Researcher: The target is the tyrosine recombinase domain of XerD from Staphylococcus aureus.

Its sequence is: KLPDVLNVDEVLALLETPDLNKINGYRDRTMLELLYATGMRVSELIHLELENVNLIMGFVRVFGKGDKERIVPLGDAVIEYLTTYIETIRPQLLKKTVTEVLFLNMHGKPLSRQAIWKMIKQNGVKANIKKTLTPHTLRHSFATHLLENGADLRAVQEMLGHSDISTTQLYTHVSKSQIRKMYN

The starting binder, a nanobody numbered sequentially along its chain, is: EVKLVESGGGLVQPGGSLRLSCAASGFTILGNLMGWYRQTPGKQRDLVADIFSERRIKYGDSVKGRFTISRDNTKNTVYLQMNSLKPEDTAVYYCARILEFGLGKLLYWGQGTQVTVSS

A model of the two together, with the target as the first chain:
Amino acid sequence: KLPDVLNVDEVLALLETPDLNKINGYRDRTMLELLYATGMRVSELIHLELENVNLIMGFVRVFGKGDKERIVPLGDAVIEYLTTYIETIRPQLLKKTVTEVLFLNMHGKPLSRQAIWKMIKQNGVKANIKKTLTPHTLRHSFATHLLENGADLRAVQEMLGHSDISTTQLYTHVSKSQIRKMYN
Amino acid sequence: EVKLVESGGGLVQPGGSLRLSCAASGFTILGNLMGWYRQTPGKQRDLVADIFSERRIKYGDSVKGRFTISRDNTKNTVYLQMNSLKPEDTAVYYCARILEFGLGKLLYWGQGTQVTVSS
């Protein structure tokens, strides 16, 4: 059986759950937006540094297994979330700490994988998502939606950091007719 | 349930003006990329304008300087002010919520409103 993915409505509900009027909420919204927009792993997100994000050119450099790097383009909404986070939210989280790590906890230190996973699960409950969420749910949703939107299989593999066809087989259940309809 | 309801279309003479409205429900437009697209018969939908915030607005080349996109977060509504209308602006105008990811986009469409510019 194929893993569950969130449909578009479920993704939108999940993304909207953090309270943008709170520092933690804005940070959490930014992390969720970035996770879905790029398909990166939570383990990759927590290690992102300021220099990995190019807001002018609109991309993020993601380092995966063996420090292999990939470039994932960013949409305008994610760029605006990152801009606000870096300019106004992160300084408040930083306190007097000096670090290049992008996403910080309330003590100015890197977030753990467990903290982000807990945040995702909690927002999933608040968004009334009935499906079983896993640490890779947003990544699976990204890949599936991108293929359904007509993206080239090799481009999806590259953005996910896969050099091999094996992981992509999980996403090939999308029919050719569905793919064509998404880009017409 | 997410809904986008366009209004304000109609028949207008060249050089005239119209203001389109897009009332959103089921989500808040604050924090989301919203836009207007238009479609003429036999063609794909083309971007007219999109807005994330008052400081992040983009326009299609053919409408720049004549059209203004705006929003009212308290009314959860996006607007398109169309001035100096030309016959080539005749199209069905669609409000959209735009979700961008990787190289792809998903657009959540309204039902559309007809704008006709003819003498």
């Amino acid at each position: 059986k194929l893993p569950d993915v969130l449909n578009v409505d479920e993704v939108l509900a999940l993304l909207e759950t953090p309270d943008l009027n709170k520092i933690n909420g804005y940070r959490d919204r930014t992390m969720l937006e970035l996770l879905y927009a790029t398909g990166m792993r939570v383990s990759e997100l927590i290690h992102l540094e300021l220099e990995n994000v190019n807001l002018i050119m609109g991309f993020v450099r993601v380092f995966g297994k063996g420090d292999k790097e990939r470039i994932v383009p960013l949409g305008d909404a994610v760029i605006e979330y990152l801009t606000t986070y870096i300019e106004t939210i992160r300084p408040q989280l930083l306190k007097k700490t000096v670090t290049e790590v992008l996403f910080l906890n309330m003590h100015g230190k890197p977030l753990s994988r467990q903290a982000i996973w807990k945040m995702i699960k909690q927002n999933g409950v608040k968004a009334n998502i009935k499906k079983t969420l896993t640490p890779h749910t947003l990544r699976h949703s990204f890949a599936t939606h991108l293929l359904e939107n007509g993206a080239d299989l090799r481009a999806v593999q590259e953005m996910l950091g896969h050099s091999d066809i094996s992981t992509t087989q999980l996403y090939t259940h999308v029919s050719k007719s569905q793919i064509r309809k998404m880009y017409n | 349930e997410v809904k986008l309801v366009e209004s304000g279309g109609g028949l207008v003479q060249p050089g005239g003006s119209l203001r389109l409205s897009c009332a959103a429900s089921g989500f808040t437009i604050l924090g989301n990329l919203m836009g207007w697209y238009r479609q003429t018969p036999g063609k794909q939908r083309d971007l007219v304008a999109d807005i994330f915030s008052e400081r992040r607005i983009k326009y299609g080349d053919s409408v720049k300087g004549r059209f203004t996109i705006s929003r009212d977060n308290t009314k959860n509504t996006v607007y398109l002010q169309m001035n100096s209308l030309k016959p080539e602006d005749t199209a069905v105008y669609y409000c959209a919520r735009i979700l961008e990811f990787g190289l792809g986009k998903l657009l959540y469409w309204g039902q559309g409103t007809q704008v006709t510019v003819s003498s």

Where does it sit?

Modeller: On a mostly helical site. The binder's CDR3 reaches target residues Y36, F142, H145 and L146, CDR2 faces the target's acidic D76 and E80, and CDR1 lies by its E16 and R29. All structures and outcomes here are computed predictions, not measurements.

Researcher: Round 1 is F101M/L107F, in CDR3. Binder F101 rests against target Y36, A37, F142, H145 and L146, while L107 has no lasting contact. Is predicted binding up, down or flat?

Modeller: Flat, so the starting design remains the incumbent, the best so far and the basis for further substitutions. Methionine keeps those contacts except A37, and F107 grazes target M182. Another hydrophobic side chain can apparently cover this patch.

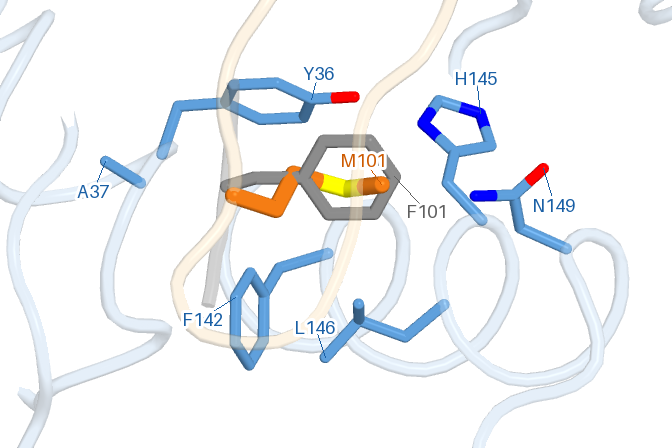
F101M is shown with the old side chain gray, the new one orange, and target residues including Y36, F142, H145 and L146 blue. The close-ups each come from a single predicted structure, whose polar contacts are dashed; a bond that most other predictions lack is treated as absent in the text.

Researcher: Round 2 is F101I/L106I, changing the same phenylalanine and a CDR3 leucine that touches target V8 and H145. Does it strengthen predicted binding?

Modeller: Yes, it does, and this becomes the incumbent. I101 keeps target Y36, F142, H145 and L146, I106 keeps V8, and binder E100 gains packing against target D76 and a hydrogen bond to A77's backbone. Branched isoleucines may seat the loop better, though this round cannot separate them.

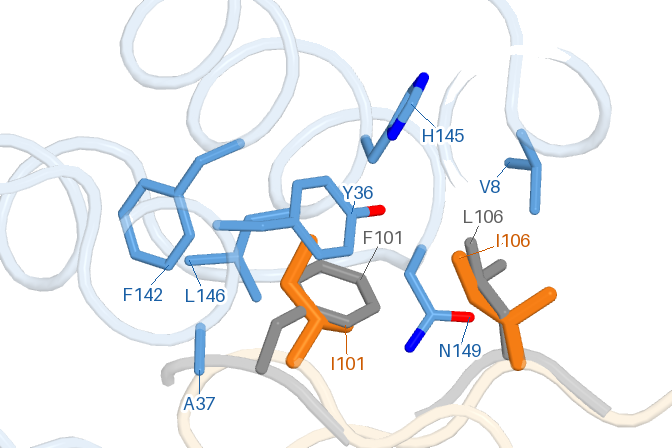
F101I/L106I is shown beside target V8, Y36, F142, H145 and L146.

Researcher: Round 3 is E100Q. This CDR3 glutamate lies against target G75 and the similarly charged D76, hydrogen bonding to the backbone of D76 and A77. Does the substitution cost any predicted binding?

Modeller: Yes, some is lost, so E100 stays. Glutamine makes the same contacts without the charge repulsion, so local contacts don't explain the drop. Elsewhere, binder R55 loses a salt bridge to target E80. Possibly a carboxylate accepts those backbone hydrogen bonds better.

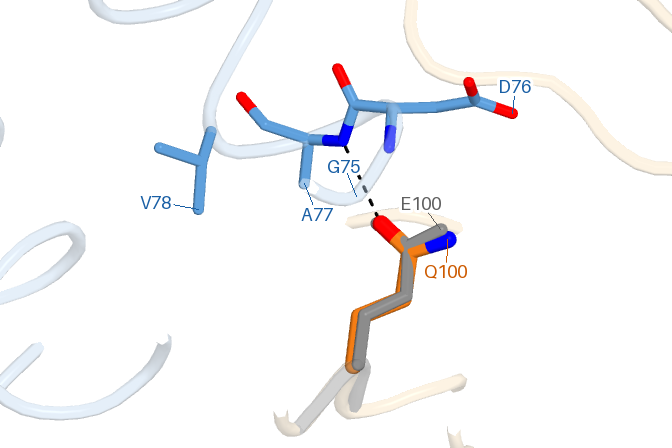
E100Q is shown with target G75, D76 and A77.

Researcher: Round 4 is R56N/I101G. R56, in CDR2, contacts target E80 and forms a salt bridge with D76, while I101 occupies the hydrophobic patch. Would this binder be expected to hold more firmly?

Modeller: No, far less firmly in the prediction, and the incumbent stands. N56 hydrogen bonds to target E80, and G101 only skims A37, P73 and F142. Uncovering the patch and removing a salt bridge could both contribute.

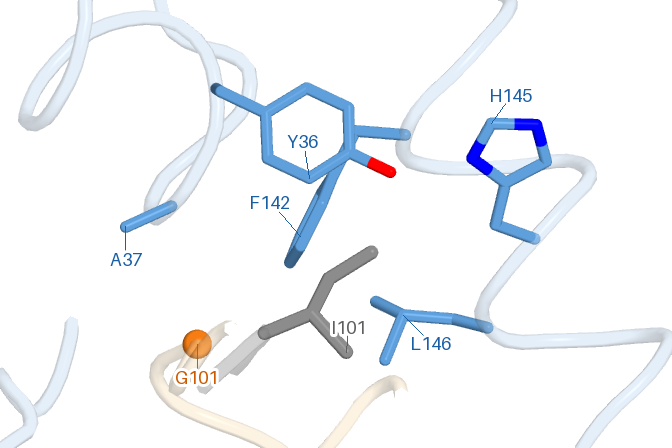
I101G is shown among target Y36, F142, H145 and L146.

Researcher: Round 5 is L30R, at a CDR1 leucine with no stable target contact. Characterise the predicted outcome.

Modeller: Improved binding is predicted, and L30R joins the incumbent. Arginine lies against target L20 and hydrogen bonds to N21. Its length and polar tip probably let it engage a loop that leucine could not.

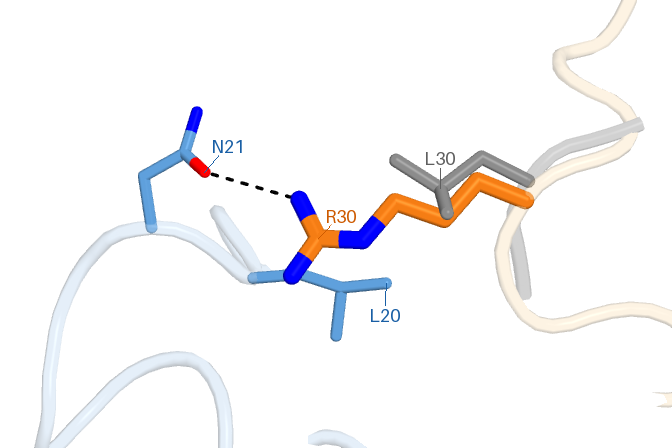
L30R is shown next to target L20 and N21.

Researcher: Round 6 is R30D/I101M, replacing that arginine on target L20 and N21 and the isoleucine on the hydrophobic patch. Does the modelled binder become less sticky?

Modeller: Yes, much less sticky by prediction, so neither is kept. D30 loses hold of the target loop, and M101 loses target H145. Aspartate is probably too short to stand in for arginine, though methionine may share the blame.

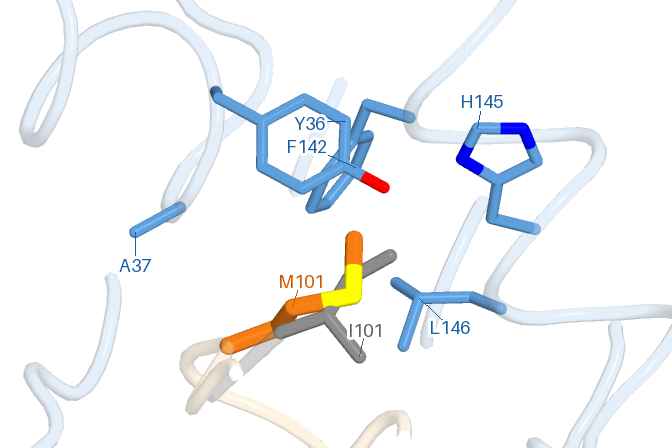
I101M is shown with target Y36, F142, H145 and L146.

Researcher: Round 7 is F52M/R55M, in CDR2. F52 sits against target A77, E80 and Y81, and R55 forms a salt bridge with E80. Up, down or flat?

Modeller: Predicted binding is flat, and the incumbent stays. M52 keeps the same partners, while M55 has none. Binder R56 loses its bridge to target D76, but binder S53 gains a hydrogen bond to target E80, perhaps compensating. The ring at 52 seems dispensable.

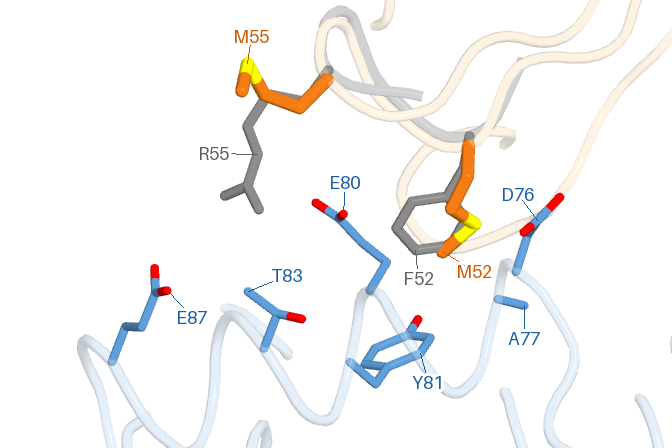
F52M/R55M is shown near target A77, E80 and Y81.

Researcher: Round 8 is I106L, restoring leucine where isoleucine touches target V8. Does it strengthen computed binding?

Modeller: No, that stays about the same, and I106 remains. Leucine touches target V8 and N149. This suggests that position 101 mattered more in round 2.

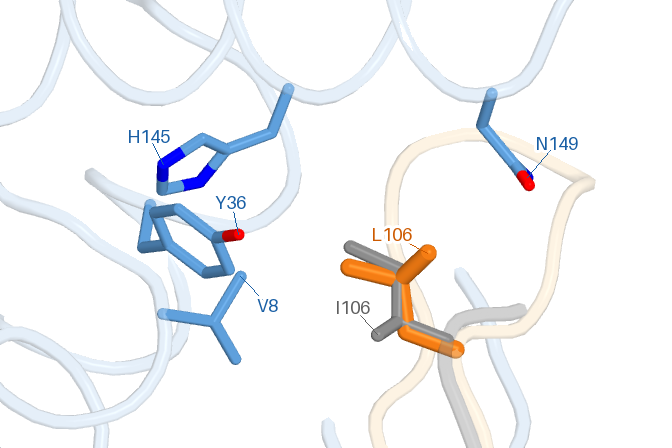
I106L is shown beside target V8, H145 and N149.

Researcher: Round 9 is L99Q/G104I, in CDR3. L99 contacts target L12 and Y36, while G104 has no regular partner. Is there a cost?

Modeller: No, predicted binding gains, and both enter the incumbent. Q99 keeps only target L12, while I104 settles against L146, N149 and A151. The added hydrophobic contact is a plausible reason, but neither substitution is tested alone.

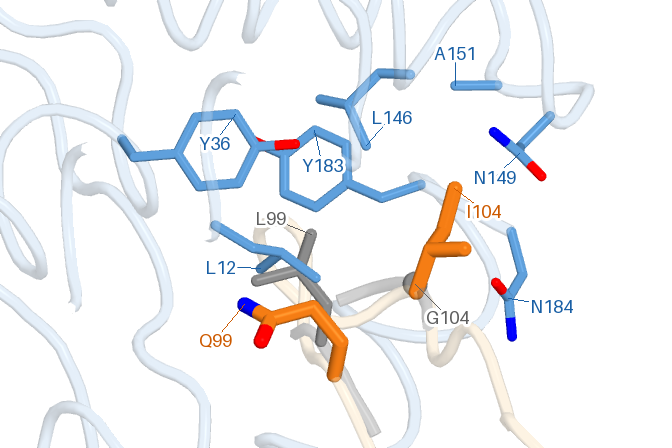
L99Q/G104I is shown with target L12, Y36, L146, N149 and A151.

Researcher: Round 10 is K58R/I104Y. K58, in CDR2, forms a salt bridge with target D76, and I104 touches L146, N149 and A151. Would this variant hold more firmly?

Modeller: No, it is predicted to hold less firmly and is set aside. R58 only brushes target D76, and Y104 loses N149. The missing bridge, a poorer fit for the bulky ring, or both may be responsible.

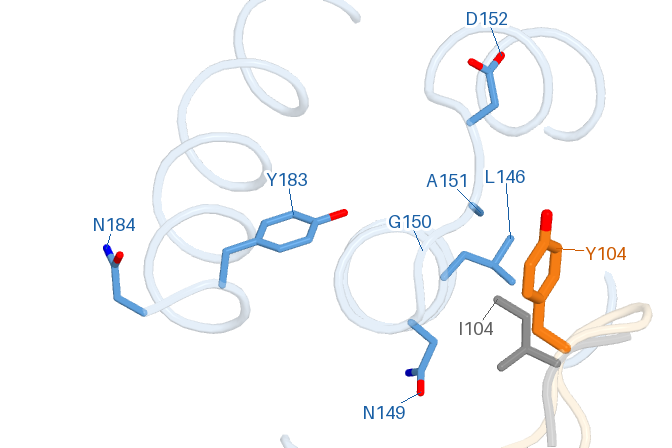
I104Y is shown against target L146, N149 and A151.

Researcher: Round 11 is Q99H/I101F. Q99 touches target L12, and I101 touches Y36, F142, H145 and L146. How would you characterise the outcome?

Modeller: Impaired binding is predicted, so the incumbent holds. H99 adds target Y36, but F101 lacks F142, and CDR2 loses salt bridges to target D76 and E87. That fits a preference for isoleucine at 101, although histidine may contribute.

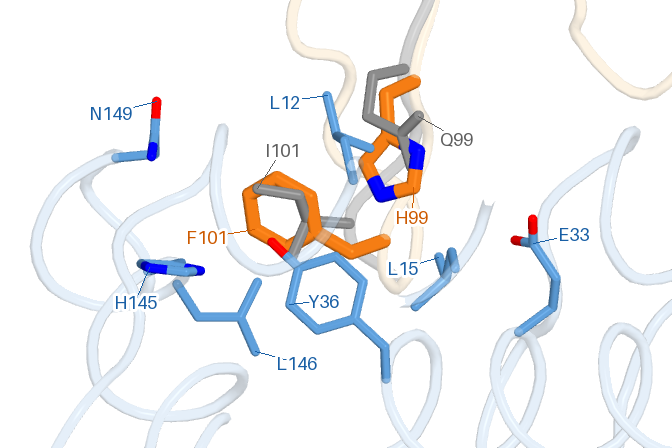
Q99H/I101F is shown with target L12, Y36, H145 and L146.

Researcher: Round 12 is R97Y/Y108N, in CDR3. R97 forms a salt bridge with target E16, while Y108 hydrogen bonds to target D9 and leans on L12. Does this cost anything?

Modeller: Yes, predicted binding slips slightly, and neither is kept. Y97 trades the bridge for contact with target L12, and N108 disengages. New contacts from binder L103 to target L74, Y183 and N184 may soften the loss.

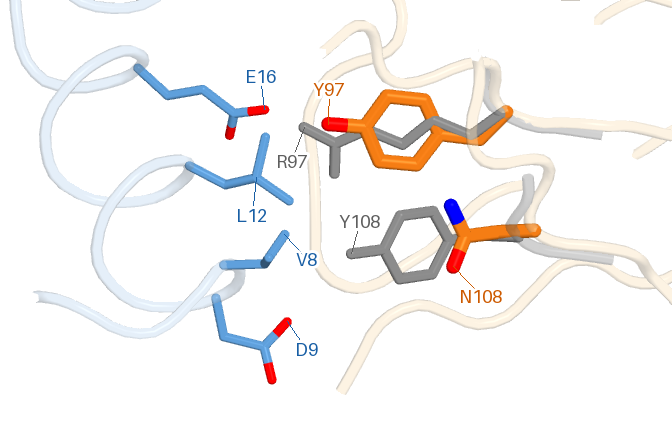
R97Y/Y108N is shown near target D9, L12 and E16.

Researcher: Round 13 is G102F/L103G, also in CDR3. G102 lightly contacts target A37, G75 and F142, and L103 rests on P73 and R180. Does the binder become less sticky?

Modeller: Yes, less sticky as modelled, leaving the incumbent in place. F102 makes a backbone hydrogen bond with target A37 and contacts V72, P73 and M159, while G103 hardly reaches P73. Binder E100 loses its bond to target A77, so moving the bulk may unsettle the loop.

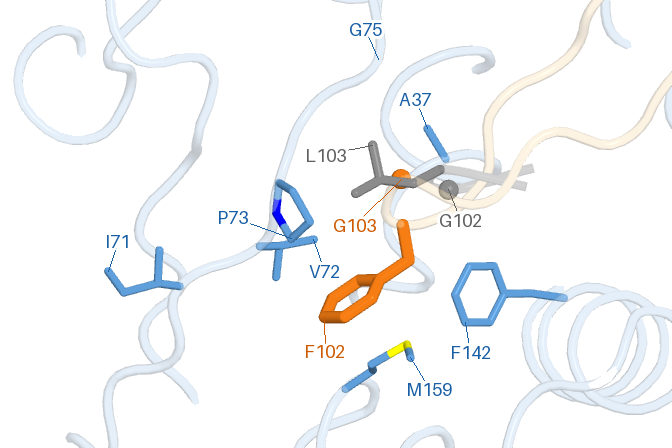
G102F/L103G is shown among target A37, V72, P73 and M159.

Researcher: Round 14 is K58N, replacing the lysine paired with target D76. Is predicted binding up, down or flat?

Modeller: Flat, and K58 stays. Asparagine hydrogen bonds to target D76, so a neutral polar contact appears sufficient here.

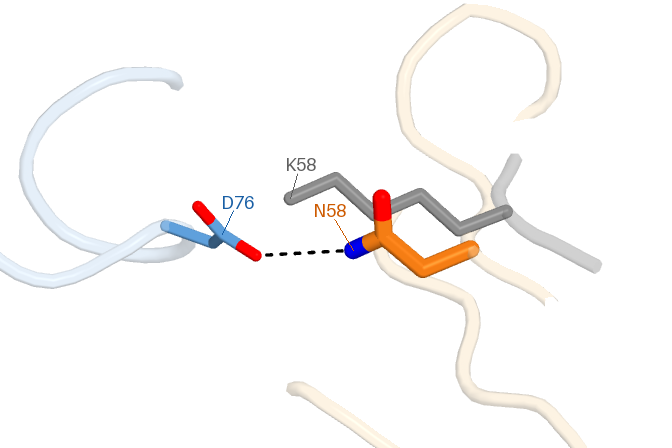
K58N is shown beside target D76.

Researcher: Round 15 is I104G/K105R. I104 lies on target L146, N149 and A151, while its neighbour K105 has no persistent contact. Does this strengthen binding?

Modeller: No, predicted binding is about the same, and the incumbent remains. G104 just grazes target N149, while R105 forms a salt bridge with D76 and a backbone hydrogen bond to N149. These may offset the lost packing, or I104 may matter less than its contacts suggest.

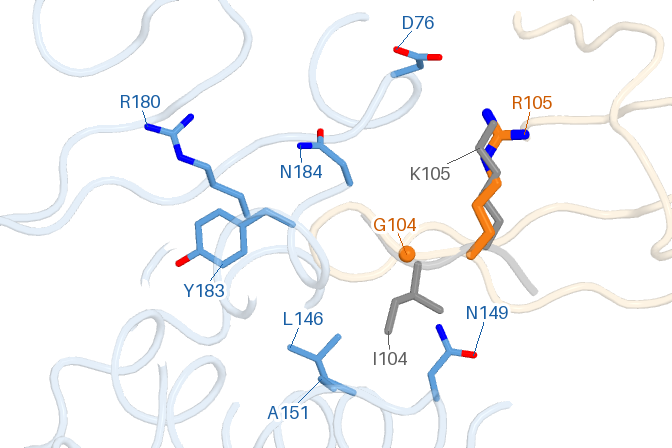
I104G/K105R is shown with target D76, L146, N149 and A151.

Researcher: Round 16 is I106K, at the isoleucine touching target V8. Does it cost any binding?

Modeller: No cost; predicted binding holds, and the incumbent is unchanged. Lysine also contacts target V8, probably through the hydrocarbon part of its side chain.

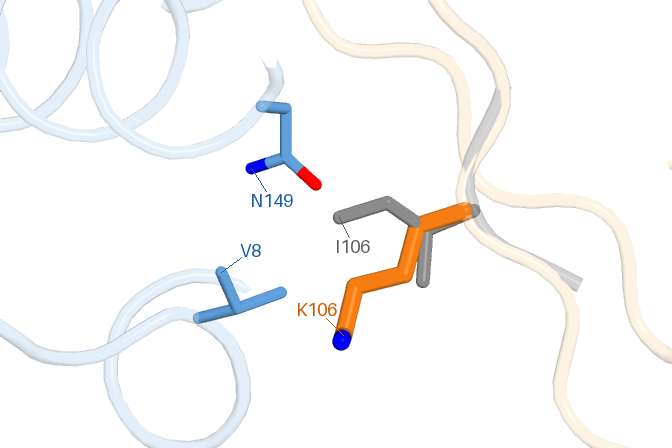
I106K is shown near target V8 and N149.

Researcher: Which design is best overall?

Modeller: The incumbent from round 9, carrying L30R/L99Q/F101I/G104I/L106I. Its predicted binding is far better than the starting design's, and its interface is modelled with confidence.

Its sequence is: EVKLVESGGGLVQPGGSLRLSCAASGFTIRGNLMGWYRQTPGKQRDLVADIFSERRIKYGDSVKGRFTISRDNTKNTVYLQMNSLKPEDTAVYYCARIQEIGLIKILYWGQGTQVTVSS

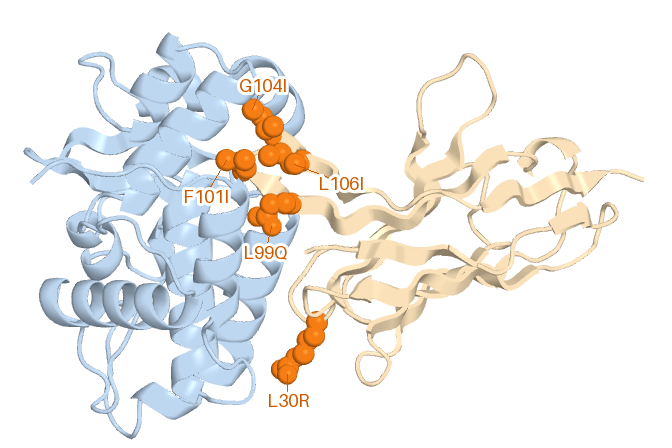
The whole final complex is shown with the target pale blue, the binder pale orange, and side chains that differ from the start as orange spheres.

Researcher: What does this target want from a binder?

Modeller: The predictions favor arginine at binder position 30, reaching target L20 and N21, and glutamate over glutamine at 100, against the backbone of target D76 and A77. Single substitutions support both. Paired substitutions point to isoleucine at 101, on the target patch of Y36, F142, H145 and L146, and to glutamine at 99 together with isoleucine at 104, although G104 with R105 does about as well.

Binder position 106 accepts isoleucine, leucine or lysine, 58 accepts asparagine, and 52 and 55 accept methionines together, so not every salt bridge is essential.

The predictions disfavor most strongly R56N/I101G and R30D/I101M, which each replace I101 and remove an interface arginine. They also argue against K58R/I104Y, Q99H/I101F, shifting bulk from 103 to 102 and, mildly, giving up binder R97 and Y108 together.